The target is a BON domain-containing protein from Rhodobacterales, possibly just one domain of it, and the binder is a 124-residue nanobody. Every structure and binding effect described here comes from computation, with nothing measured.

Target sequence: MTKSRWHIARDGDTLTLSRLARARFDVSASTELPDGGRLAVAQQVRQDMWRALQTLRGFAPVVTVCRQGGVLHVTAGGQVDGPVAKAHVQAAIQGVLDDPTRRARWLRHANRGRAAA

Starting nanobody: QVQLQESGGGLVQAGGSLKLSCTASGLTSSAYSMGWFRQIARKKREFVASIFSNSSYPNYLDSVKGRFIISRDDAKNTLYLQMNSLKPEDTAVYYCAAREFIVTSYGMRIKNYWGQGTQVTVSS

Co-folded model of the target and the binder:
Amino acid sequence: MTKSRWHIARDGDTLTLSRLARARFDVSASTELPDGGRLAVAQQVRQDMWRALQTLRGFAPVVTVCRQGGVLHVTAGGQVDGPVAKAHVQAAIQGVLDDPTRRARWLRHANRGRAAA
Amino acid sequence: QVQLQESGGGLVQAGGSLKLSCTASGLTSSAYSMGWFRQIARKKREFVASIFSNSSYPNYLDSVKGRFIISRDDAKNTLYLQMNSLKPEDTAVYYCAAREFIVTSYGMRIKNYWGQGTQVTVSS
């Protein structure tokens, strides 16, 4: 019955969405996106990253979205328990971040209330 | 330690072109973005274009898409902004910017660096 708990922290221009209360990056990858809703971007990136890394045991996702003028800087990754092939995991995350179909969907979702009802 | 040196500004008639350059030194992070911002008189500095260190996806302000092209020459550590079909409303001081994103186990730090600015004036 209780919904899964995700932690949201806002500190100036940076929004952090994390599985655990203390956000930690053992693995990460980054990209930039056009400006849009920070929480919407974080939730969309988290969903796609979580799905892409479903088999990674002990993974606690973290997504940060920092607004830098008219651009969002996005770092996605998180905490992993135990030994991992770090390069492979980071390449998988980068692949999610660089996928043009996913990026287009994220932007449409993040801007839904700004361009249309 | 990080230094950004801009050049290429000037006066140009509407419809003309300019190419801005920014030479960077001292960047140490593999996760950084470089870009251009502009300040129109009496307004806040606004984003124009950027490119992330390992991305093929430049970002543009909507009003400059199709007219401005950002590019990077990694061998020369130089960022370019080719500005075509210039309009009087493009008149501004243009700033090169670099942002290093330093990710640690316990957080993320952002270091921002700015150039001195170069004036672009587009006459009607």

Residues are numbered sequentially along each chain, without an antibody numbering scheme. The nanobody lies across the target's strands, where its Ser33 (CDR1) and Ser50 (CDR2) hydrogen-bond to Glu32 and its Phe52 covers Ser30, Thr31 and Glu32. Framework Phe47 rests on the target's Gly69, Gly70 and Val71, while Tyr57 of CDR2 reaches helical Asp98 and Arg103. From CDR3, Arg99 meets the target's Gln68, Phe101 meets His73, Val103 meets Phe25 and Ile110 meets Cys66.

Each mutant is built on and compared with the template, the best design so far.

## Mutant 1

Arginine goes in place of Tyr57, leucine in place of Phe101 and lysine in place of Thr104. Tyr57 hydrogen-bonds to the target's Asp98 backbone and lies against Arg103, Phe101 contacts His73, and Thr104 grazes Phe25.

In this variant, the predicted bond with the target is stronger, and it becomes the template. Arg57 trades the tyrosine's contacts for Pro100, while Leu101 keeps His73 and Lys104 stays peripheral. New hydrogen bonds join binder Asn54 to target Gln94 and binder Asn112 to target Gln68. No single substitution can take the credit.

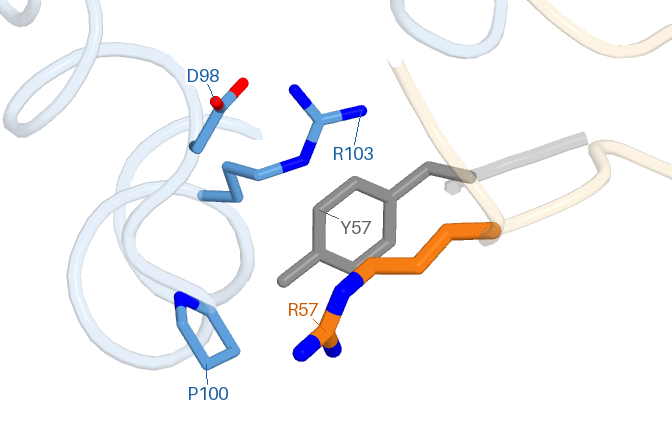
Arginine (new, orange) in place of Tyr57 (old, gray), with target Asp98, Pro100 and Arg103 in blue. The close-ups each come from a single predicted structure, whose polar contacts are dashed; the text counts only contacts that most of the models share.

## Mutant 2

CDR3 takes leucine in place of Arg99 and isoleucine in place of Leu101. Arg99 hydrogen-bonds to the target's Gln68 backbone and His73, and Leu101 also leans on His73.

The predicted effect on target engagement is a large reduction, so the template stays. No reliable pose emerges. Leucine cannot make arginine's side-chain hydrogen bonds, a plausible cost, though isoleucine may contribute.

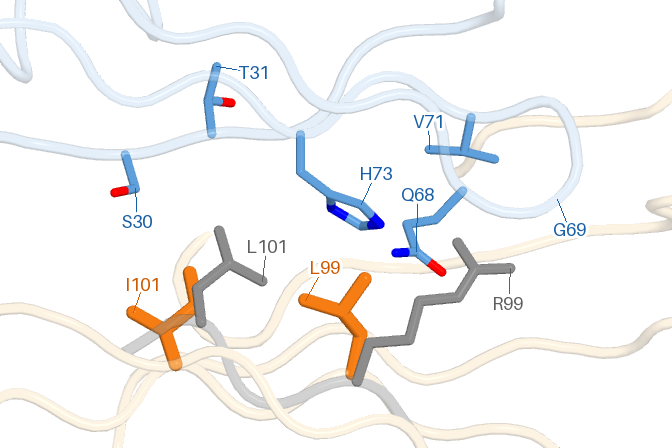
Leucine in place of Arg99 and isoleucine in place of Leu101, overlaid on the template's pose near target Gln68 and His73.

## Mutant 3

Tyrosine returns in place of Arg57, which rests on the target's Pro100.

The computed outcome is a far more stable complex, and this is the new template. Tyr57 regains the Asp98 backbone hydrogen bond and lies against Pro100 and Arg103, while the Asn54 bond to Gln94 disappears. A neutral ring probably suits the neighborhood of target Arg103 better than another positive charge. The first mutant's gain therefore seems to come from Leu101, Lys104 or both.

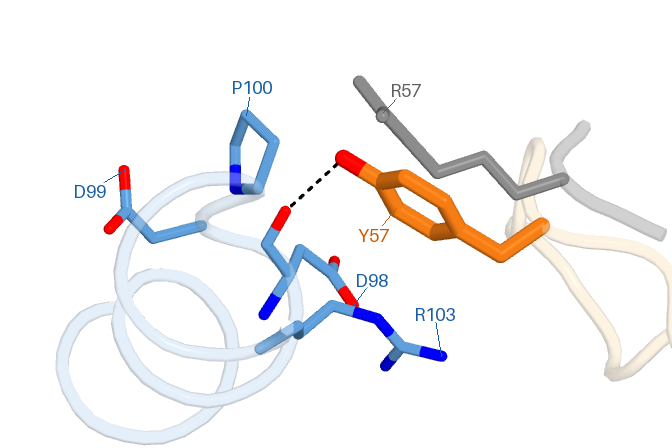
Tyrosine in place of Arg57, beside target Asp98, Pro100 and Arg103.

## Mutant 4

Tyrosine goes in place of both Ser33 and Phe52, and threonine in place of Ile110. Ser33 hydrogen-bonds to target Glu32, Phe52 covers Ser30 through Glu32, and Ile110 contacts Cys66, Gln68 and His73.

With these substitutions, the binder is predicted to bind far less avidly, and none is kept. The model finds no dependable placement. Crowding around Glu32 and a smaller, more polar residue against Cys66 are both possible causes.

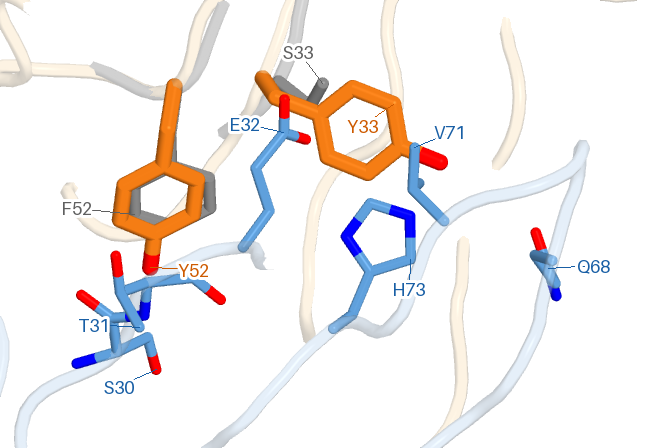
Tyrosines in place of Ser33 and Phe52, overlaid on the template's pose near target Ser30, Thr31 and Glu32.

## Mutant 5

This mutant has glycine in place of Ala31, lysine in place of Arg99 and isoleucine in place of Leu101. Ala31 brushes target Ser30, Arg99 hydrogen-bonds to the Gln68 backbone and His73, and Leu101 contacts His73.

When it comes to this combination, predicted binding gets worse, and the template holds. Lys99 hydrogen-bonds to Gln68 but no longer to His73, Ile101 only skims the strands, and Gly31 has no lasting contact. Binder Phe37 and Val103 also lose Gly69 and Thr75. These conservative substitutions appear to loosen the fit.

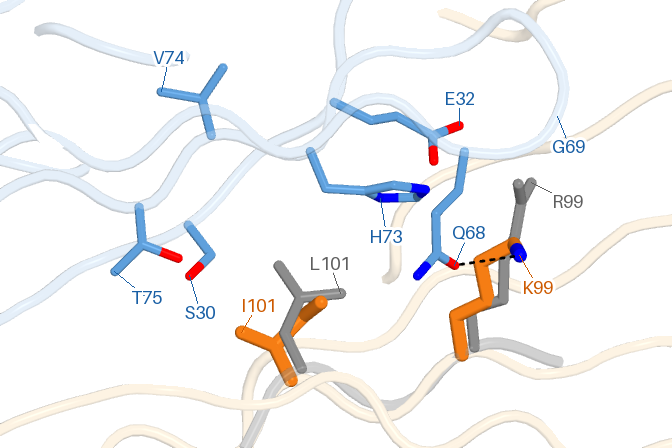
Lysine in place of Arg99 and isoleucine in place of Leu101, near target Gln68, His73 and Thr75.

## Mutant 6

CDR3 receives tyrosine in place of Lys104 and proline in place of Met108. Lys104 grazes target Phe25, and Met108 sits loosely by Thr64, Cys66 and Thr75.

In this variant, the bond with the target is computed to be stronger, and both substitutions carry forward. Pro108 settles against Thr64 and Thr75, while Tyr104 remains marginal. Binder Leu101 loses His73, and binder Tyr106 leaves Arg22 and Arg24. Proline may steady the loop against the strands, although its share is not separable from tyrosine's.

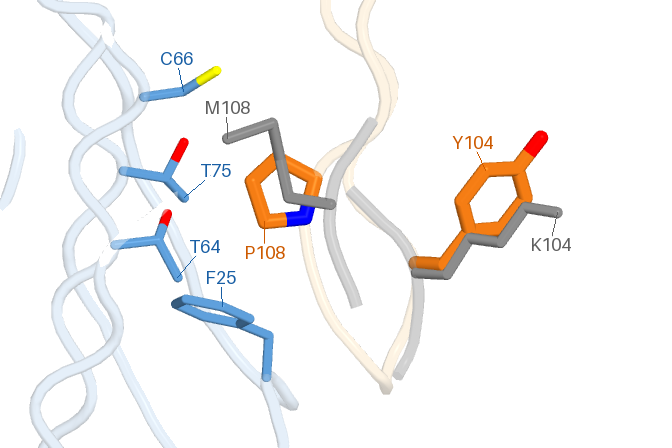
Proline in place of Met108 and tyrosine in place of Lys104, with target Phe25, Thr64 and Thr75.

## Mutant 7

Valine goes in place of Tyr57 and asparagine in place of Pro108. The tyrosine holds the target's Asp98 backbone, Pro100 and Arg103, and the proline sits on Thr64 and Thr75.

Predicted target engagement is sharply reduced, leaving the template unchanged. Val57 contacts only Arg103, Asn108 hydrogen-bonds to Thr64, and binder Asn59 loses its hydrogen bond to Glu32. Valine lacks tyrosine's reach and hydroxyl, and the new bond at Thr64 apparently cannot offset the losses.

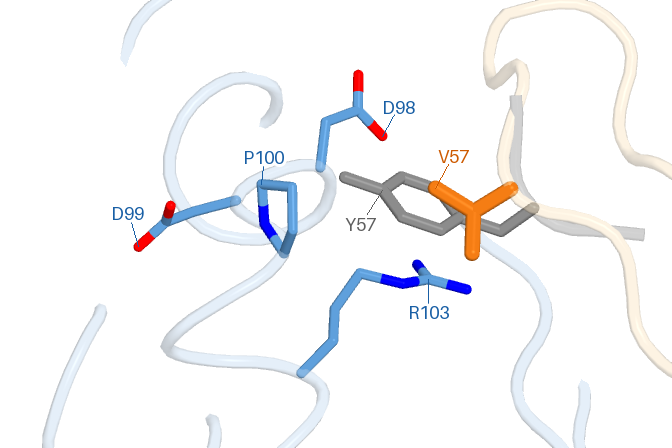
Valine in place of Tyr57, facing target Asp98, Pro100 and Arg103.

## Mutant 8

Lysine goes in place of both Ile51 and Phe52, and phenylalanine in place of Tyr104. Ile51 brushes target Glu32, Phe52 covers Ser30 through Glu32, and Tyr104 grazes Phe25.

The modelled outcome is a less stable complex, and the mutant is set aside. Lys52 hydrogen-bonds to Ser30, Lys51 has no persistent contact, and Phe104 stays peripheral. Binder Arg99 gains a salt bridge to Glu32 but releases the Gln68 backbone. The new polar contacts may be a poor exchange for a ring lying across the strand.

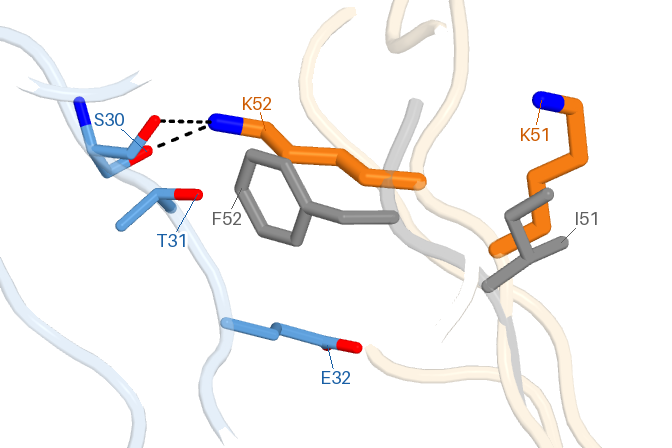
Lysines in place of Ile51 and Phe52, beside target Ser30, Thr31 and Glu32.

## Mutant 9

The substitutions are glycine in place of Ala31, leucine in place of Ile51 and serine in place of Asn112. The old residues lightly touch target Ser30, Glu32 and Gln68, respectively.

With these three, the binder is expected to bind much less avidly, so the template remains. Leu51 and Ser112 keep their faint contacts, Gly31 drifts out of contact, and binder Arg99 loses its Gln68 backbone bond. The contacts do not explain so large a drop.

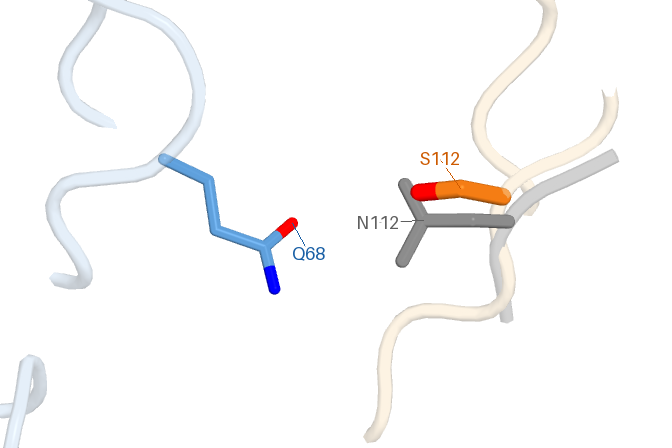
Serine in place of Asn112, near target Gln68.

## Mutant 10

Methionine goes in place of Tyr104, which grazes target Phe25, and serine in place of Pro108, which rests on Thr64 and Thr75.

As for this pair, predicted binding gets much worse, and neither is retained. Met104 is as marginal as tyrosine, and Ser108 merely brushes Thr64. Binder Leu101 and Tyr106 recover their earlier contacts, to no net benefit. Losing proline's snug fit and rigidity is a likely factor.

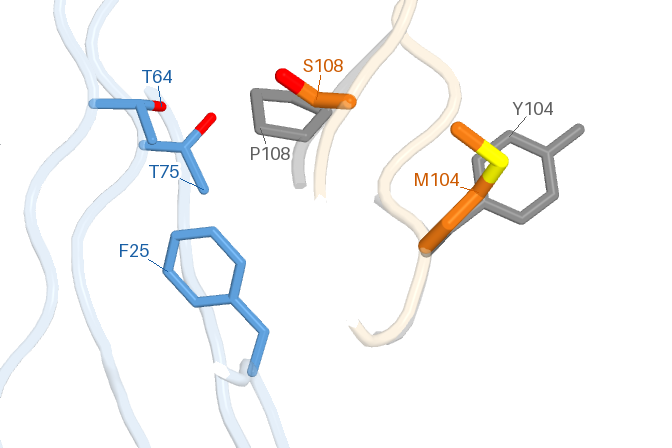
Serine in place of Pro108 and methionine in place of Tyr104, with target Phe25, Thr64 and Thr75.

## Mutant 11

CDR3 takes serine in place of Arg99 and asparagine in place of Gly107. Arg99 hydrogen-bonds to the target's Gln68 backbone and lies against His73, while Gly107 just reaches Phe25.

In this variant, the predicted bond with the target is far weaker, and the template stands. The binder has no convincing pose. Arginine's contacts may be missed, and replacing glycine may also restrict the loop's shape.

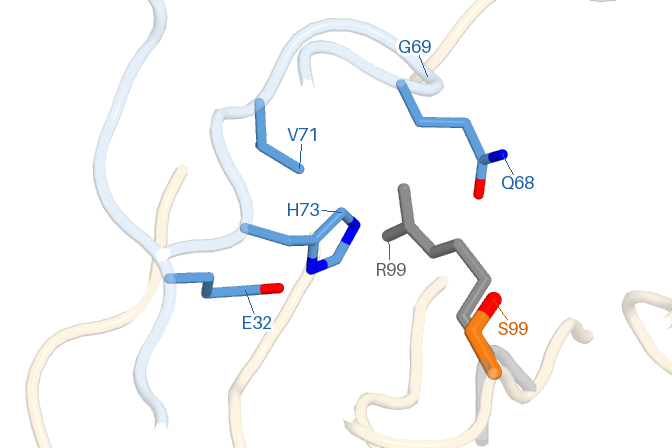
Serine in place of Arg99, overlaid on the template's pose near target Gln68 and His73.

## Mutant 12

Alanine goes in place of Arg99, the partner of target Gln68 and His73, and threonine in place of Tyr104, at the edge of Phe25.

Computed target engagement is reduced, and the template is kept. Ala99 only skims Gln68 and His73, Thr104 stays marginal, and binder Phe47 loses Gly69. A pose survives, so arginine seems helpful without being indispensable, and its absence alone may not explain the lost poses of other mutants.

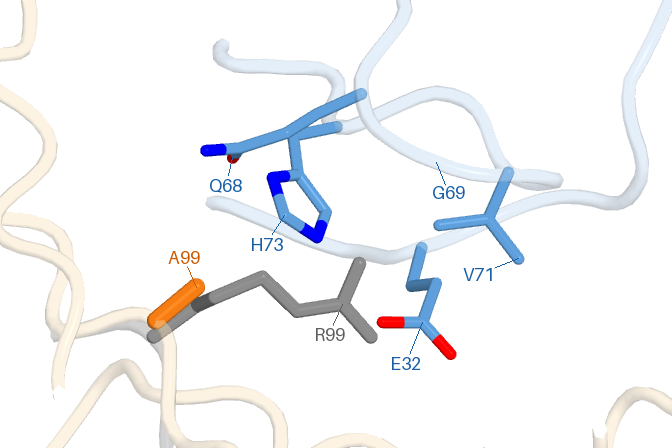
Alanine in place of Arg99, with target Glu32, Gln68 and His73.

## Mutant 13

The only substitution is lysine in place of Ser50, which hydrogen-bonds to target Glu32.

The predicted outcome is a greatly destabilized complex, and serine stays. No trustworthy pose is found. Lysine might seem a natural partner for glutamate, but a site where short serine already reaches Glu32 probably has no room for it.

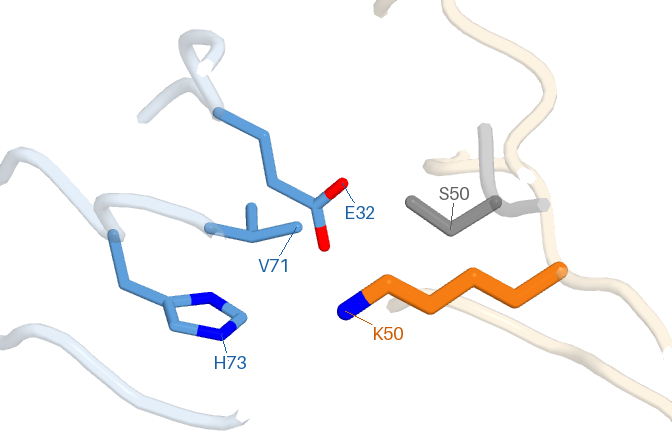
Lysine in place of Ser50, with target Glu32, Val71 and His73.

## Mutant 14

Threonine goes in place of Arg99 and glutamate in place of Ile110. Both old residues contact target Gln68 and His73, and Ile110 also covers Cys66.

With this pair, the binder is modelled as binding far less avidly, and the template is unchanged. Its placement becomes uncertain. Burying a negative charge against Cys66 would be costly and could compound the loss of arginine's contacts.

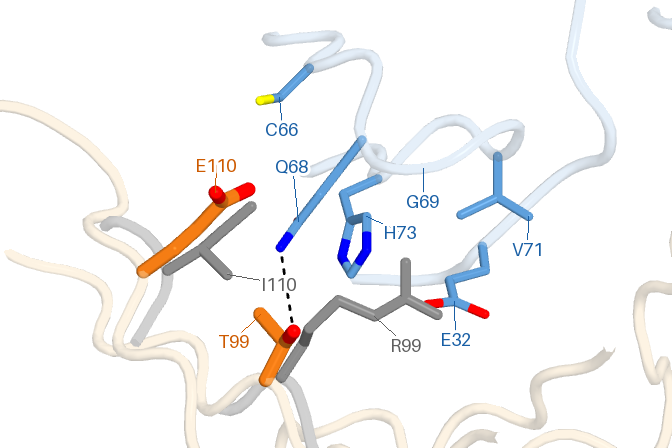
Glutamate in place of Ile110 and threonine in place of Arg99, near target Cys66, Gln68 and His73.

## Mutant 15

Leucine goes in place of both Ser33 and Tyr57, and tyrosine in place of Ser50. The serines hydrogen-bond to target Glu32, and Tyr57 holds the Asp98 backbone, Pro100 and Arg103.

When it comes to this trio, predicted binding gets far worse, and all are dropped. No stable pose is identified. Bulky residues probably crowd Glu32, while leucine cannot supply tyrosine's hydrogen bond to the helix.

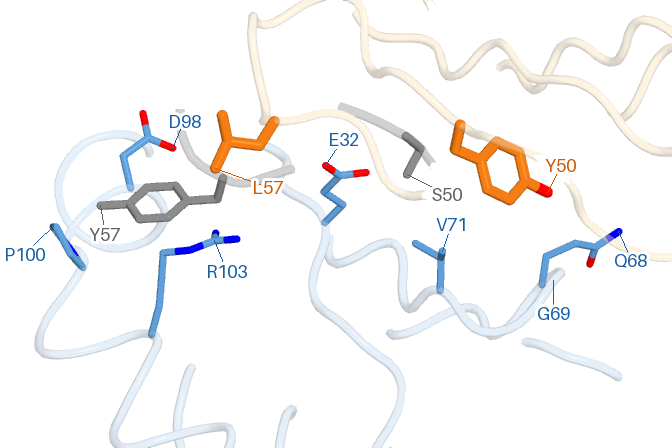
Tyrosine in place of Ser50 and leucine in place of Tyr57, with target Glu32, Asp98 and Arg103.

## Mutant 16

Arginine alone goes in place of Phe52, whose ring spans target Ser30, Thr31 and Glu32.

In the Arg52 variant, the bond with the target is predicted to be far weaker, so phenylalanine stays. Arg52 contacts only Thr31 and forms no salt bridge with Glu32. Binder Asn59 loses its Glu32 bond, and Ile110 loses Gln68. Though polar, this stretch of strand seems to prefer a flat, nonpolar cover.

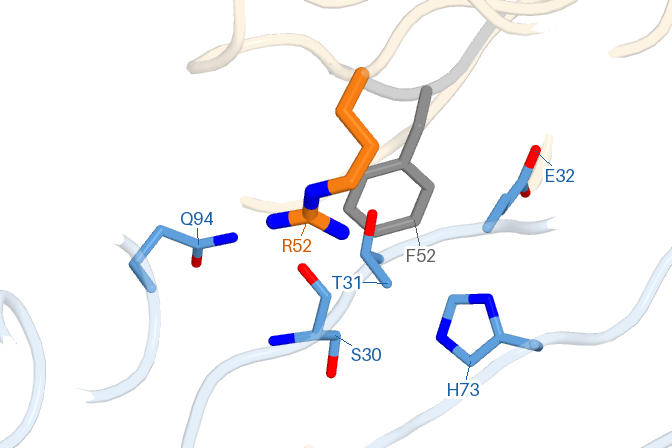
Arginine in place of Phe52, over target Ser30, Thr31 and Glu32.

## Mutant 17

Threonine goes in place of Ser33, tyrosine in place of Ile102 and phenylalanine in place of Ile110. Ser33 hydrogen-bonds to target Glu32, Ile102 has no regular contact, and Ile110 covers Cys66, Gln68 and His73.

Predicted target engagement is improved, making this the template. Thr33 keeps the hydrogen bond and also nestles against Glu32, Phe110 covers the same patch, and Tyr102 stays clear. Binder Arg99 gains a salt bridge to Glu32 as Ser50 and Asn59 lose their bonds to it, and Phe52 reaches His73. Modestly larger side chains may fill the interface better, but their individual effects are unresolved.

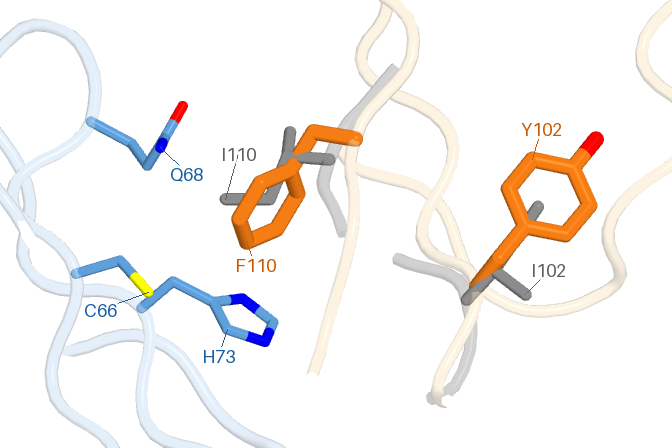
Phenylalanine in place of Ile110 and tyrosine in place of Ile102, with target Cys66, Gln68 and His73.

## Mutant 18

Leucine goes in place of Phe52, serine in place of Asn54 and tryptophan in place of Gly107. Phe52 covers target Ser30 through Glu32 and His73, Asn54 has no consistent contact, and Gly107 grazes Phe25.

The computed outcome is a much less stable complex, and the template is retained. The pose shifts, with Trp107 against Ala23, Phe25 and Thr64, Leu52 only skimming Ser30 and Thr31, and Ser54 still free. Binder Tyr57 loses Asp98. The new tryptophan contacts may come at the expense of CDR2's hold.

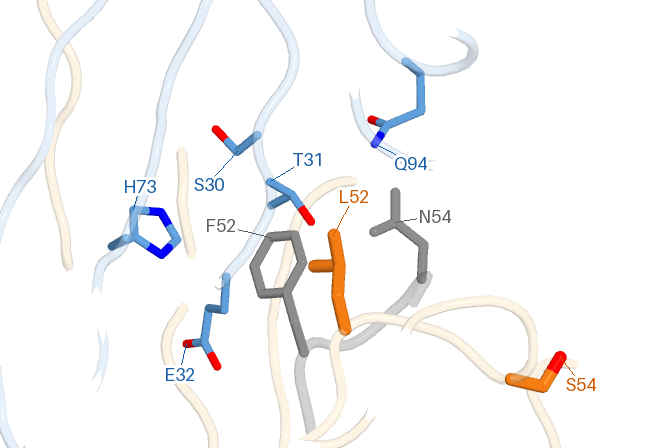
Leucine in place of Phe52 and serine in place of Asn54, near target Ser30, Thr31 and Glu32.

## The final design

The best design overall is mutant 17: QVQLQESGGGLVQAGGSLKLSCTASGLTSSAYTMGWFRQIARKKREFVASIFSNSSYPNYLDSVKGRFIISRDDAKNTLYLQMNSLKPEDTAVYYCAARELYVYSYGPRFKNYWGQGTQVTVSS

It differs from the start by Thr33, Leu101, Tyr102, Tyr104, Pro108 and Phe110. Its predicted binding is far better, and its interface is modelled with confidence.

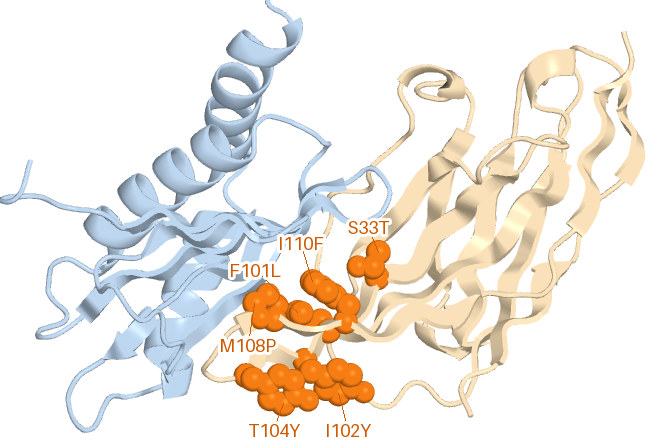
The final complex, with the target in pale blue, the binder in pale orange and side chains that differ from the start as orange spheres.

## What this target wants

The predictions favor aromatic residues at binder positions 52 and 57: phenylalanine across the target's Ser30 to Glu32 strand, and tyrosine hydrogen-bonded to the Asp98 backbone beside Arg103. Single substitutions support both. Near target Glu32, they favor small hydroxyl side chains at 33 and 50, with arginine at 99 reaching Glu32 and Gln68.

Evidence from combined substitutions favors proline at 108 against Thr64 and a hydrophobic residue at 110 over Cys66, Gln68 and His73. In the final model, framework Phe37 and Phe47 rest on the target's Gly69 loop, Leu101 meets His73, and Val103 and the Ser105 backbone hold Phe25. Positions 102 and 104 make little contact, and their preferences remain unclear.

The predictions disfavor long or bulky residues at 33 and 50, positive charge at 52 and 57, polar replacements at 108 and 110, and removing Arg99. Extra contacts at the edge, such as binder Tyr106 on target Arg24, do not make up for a looser fit over the strands and helix.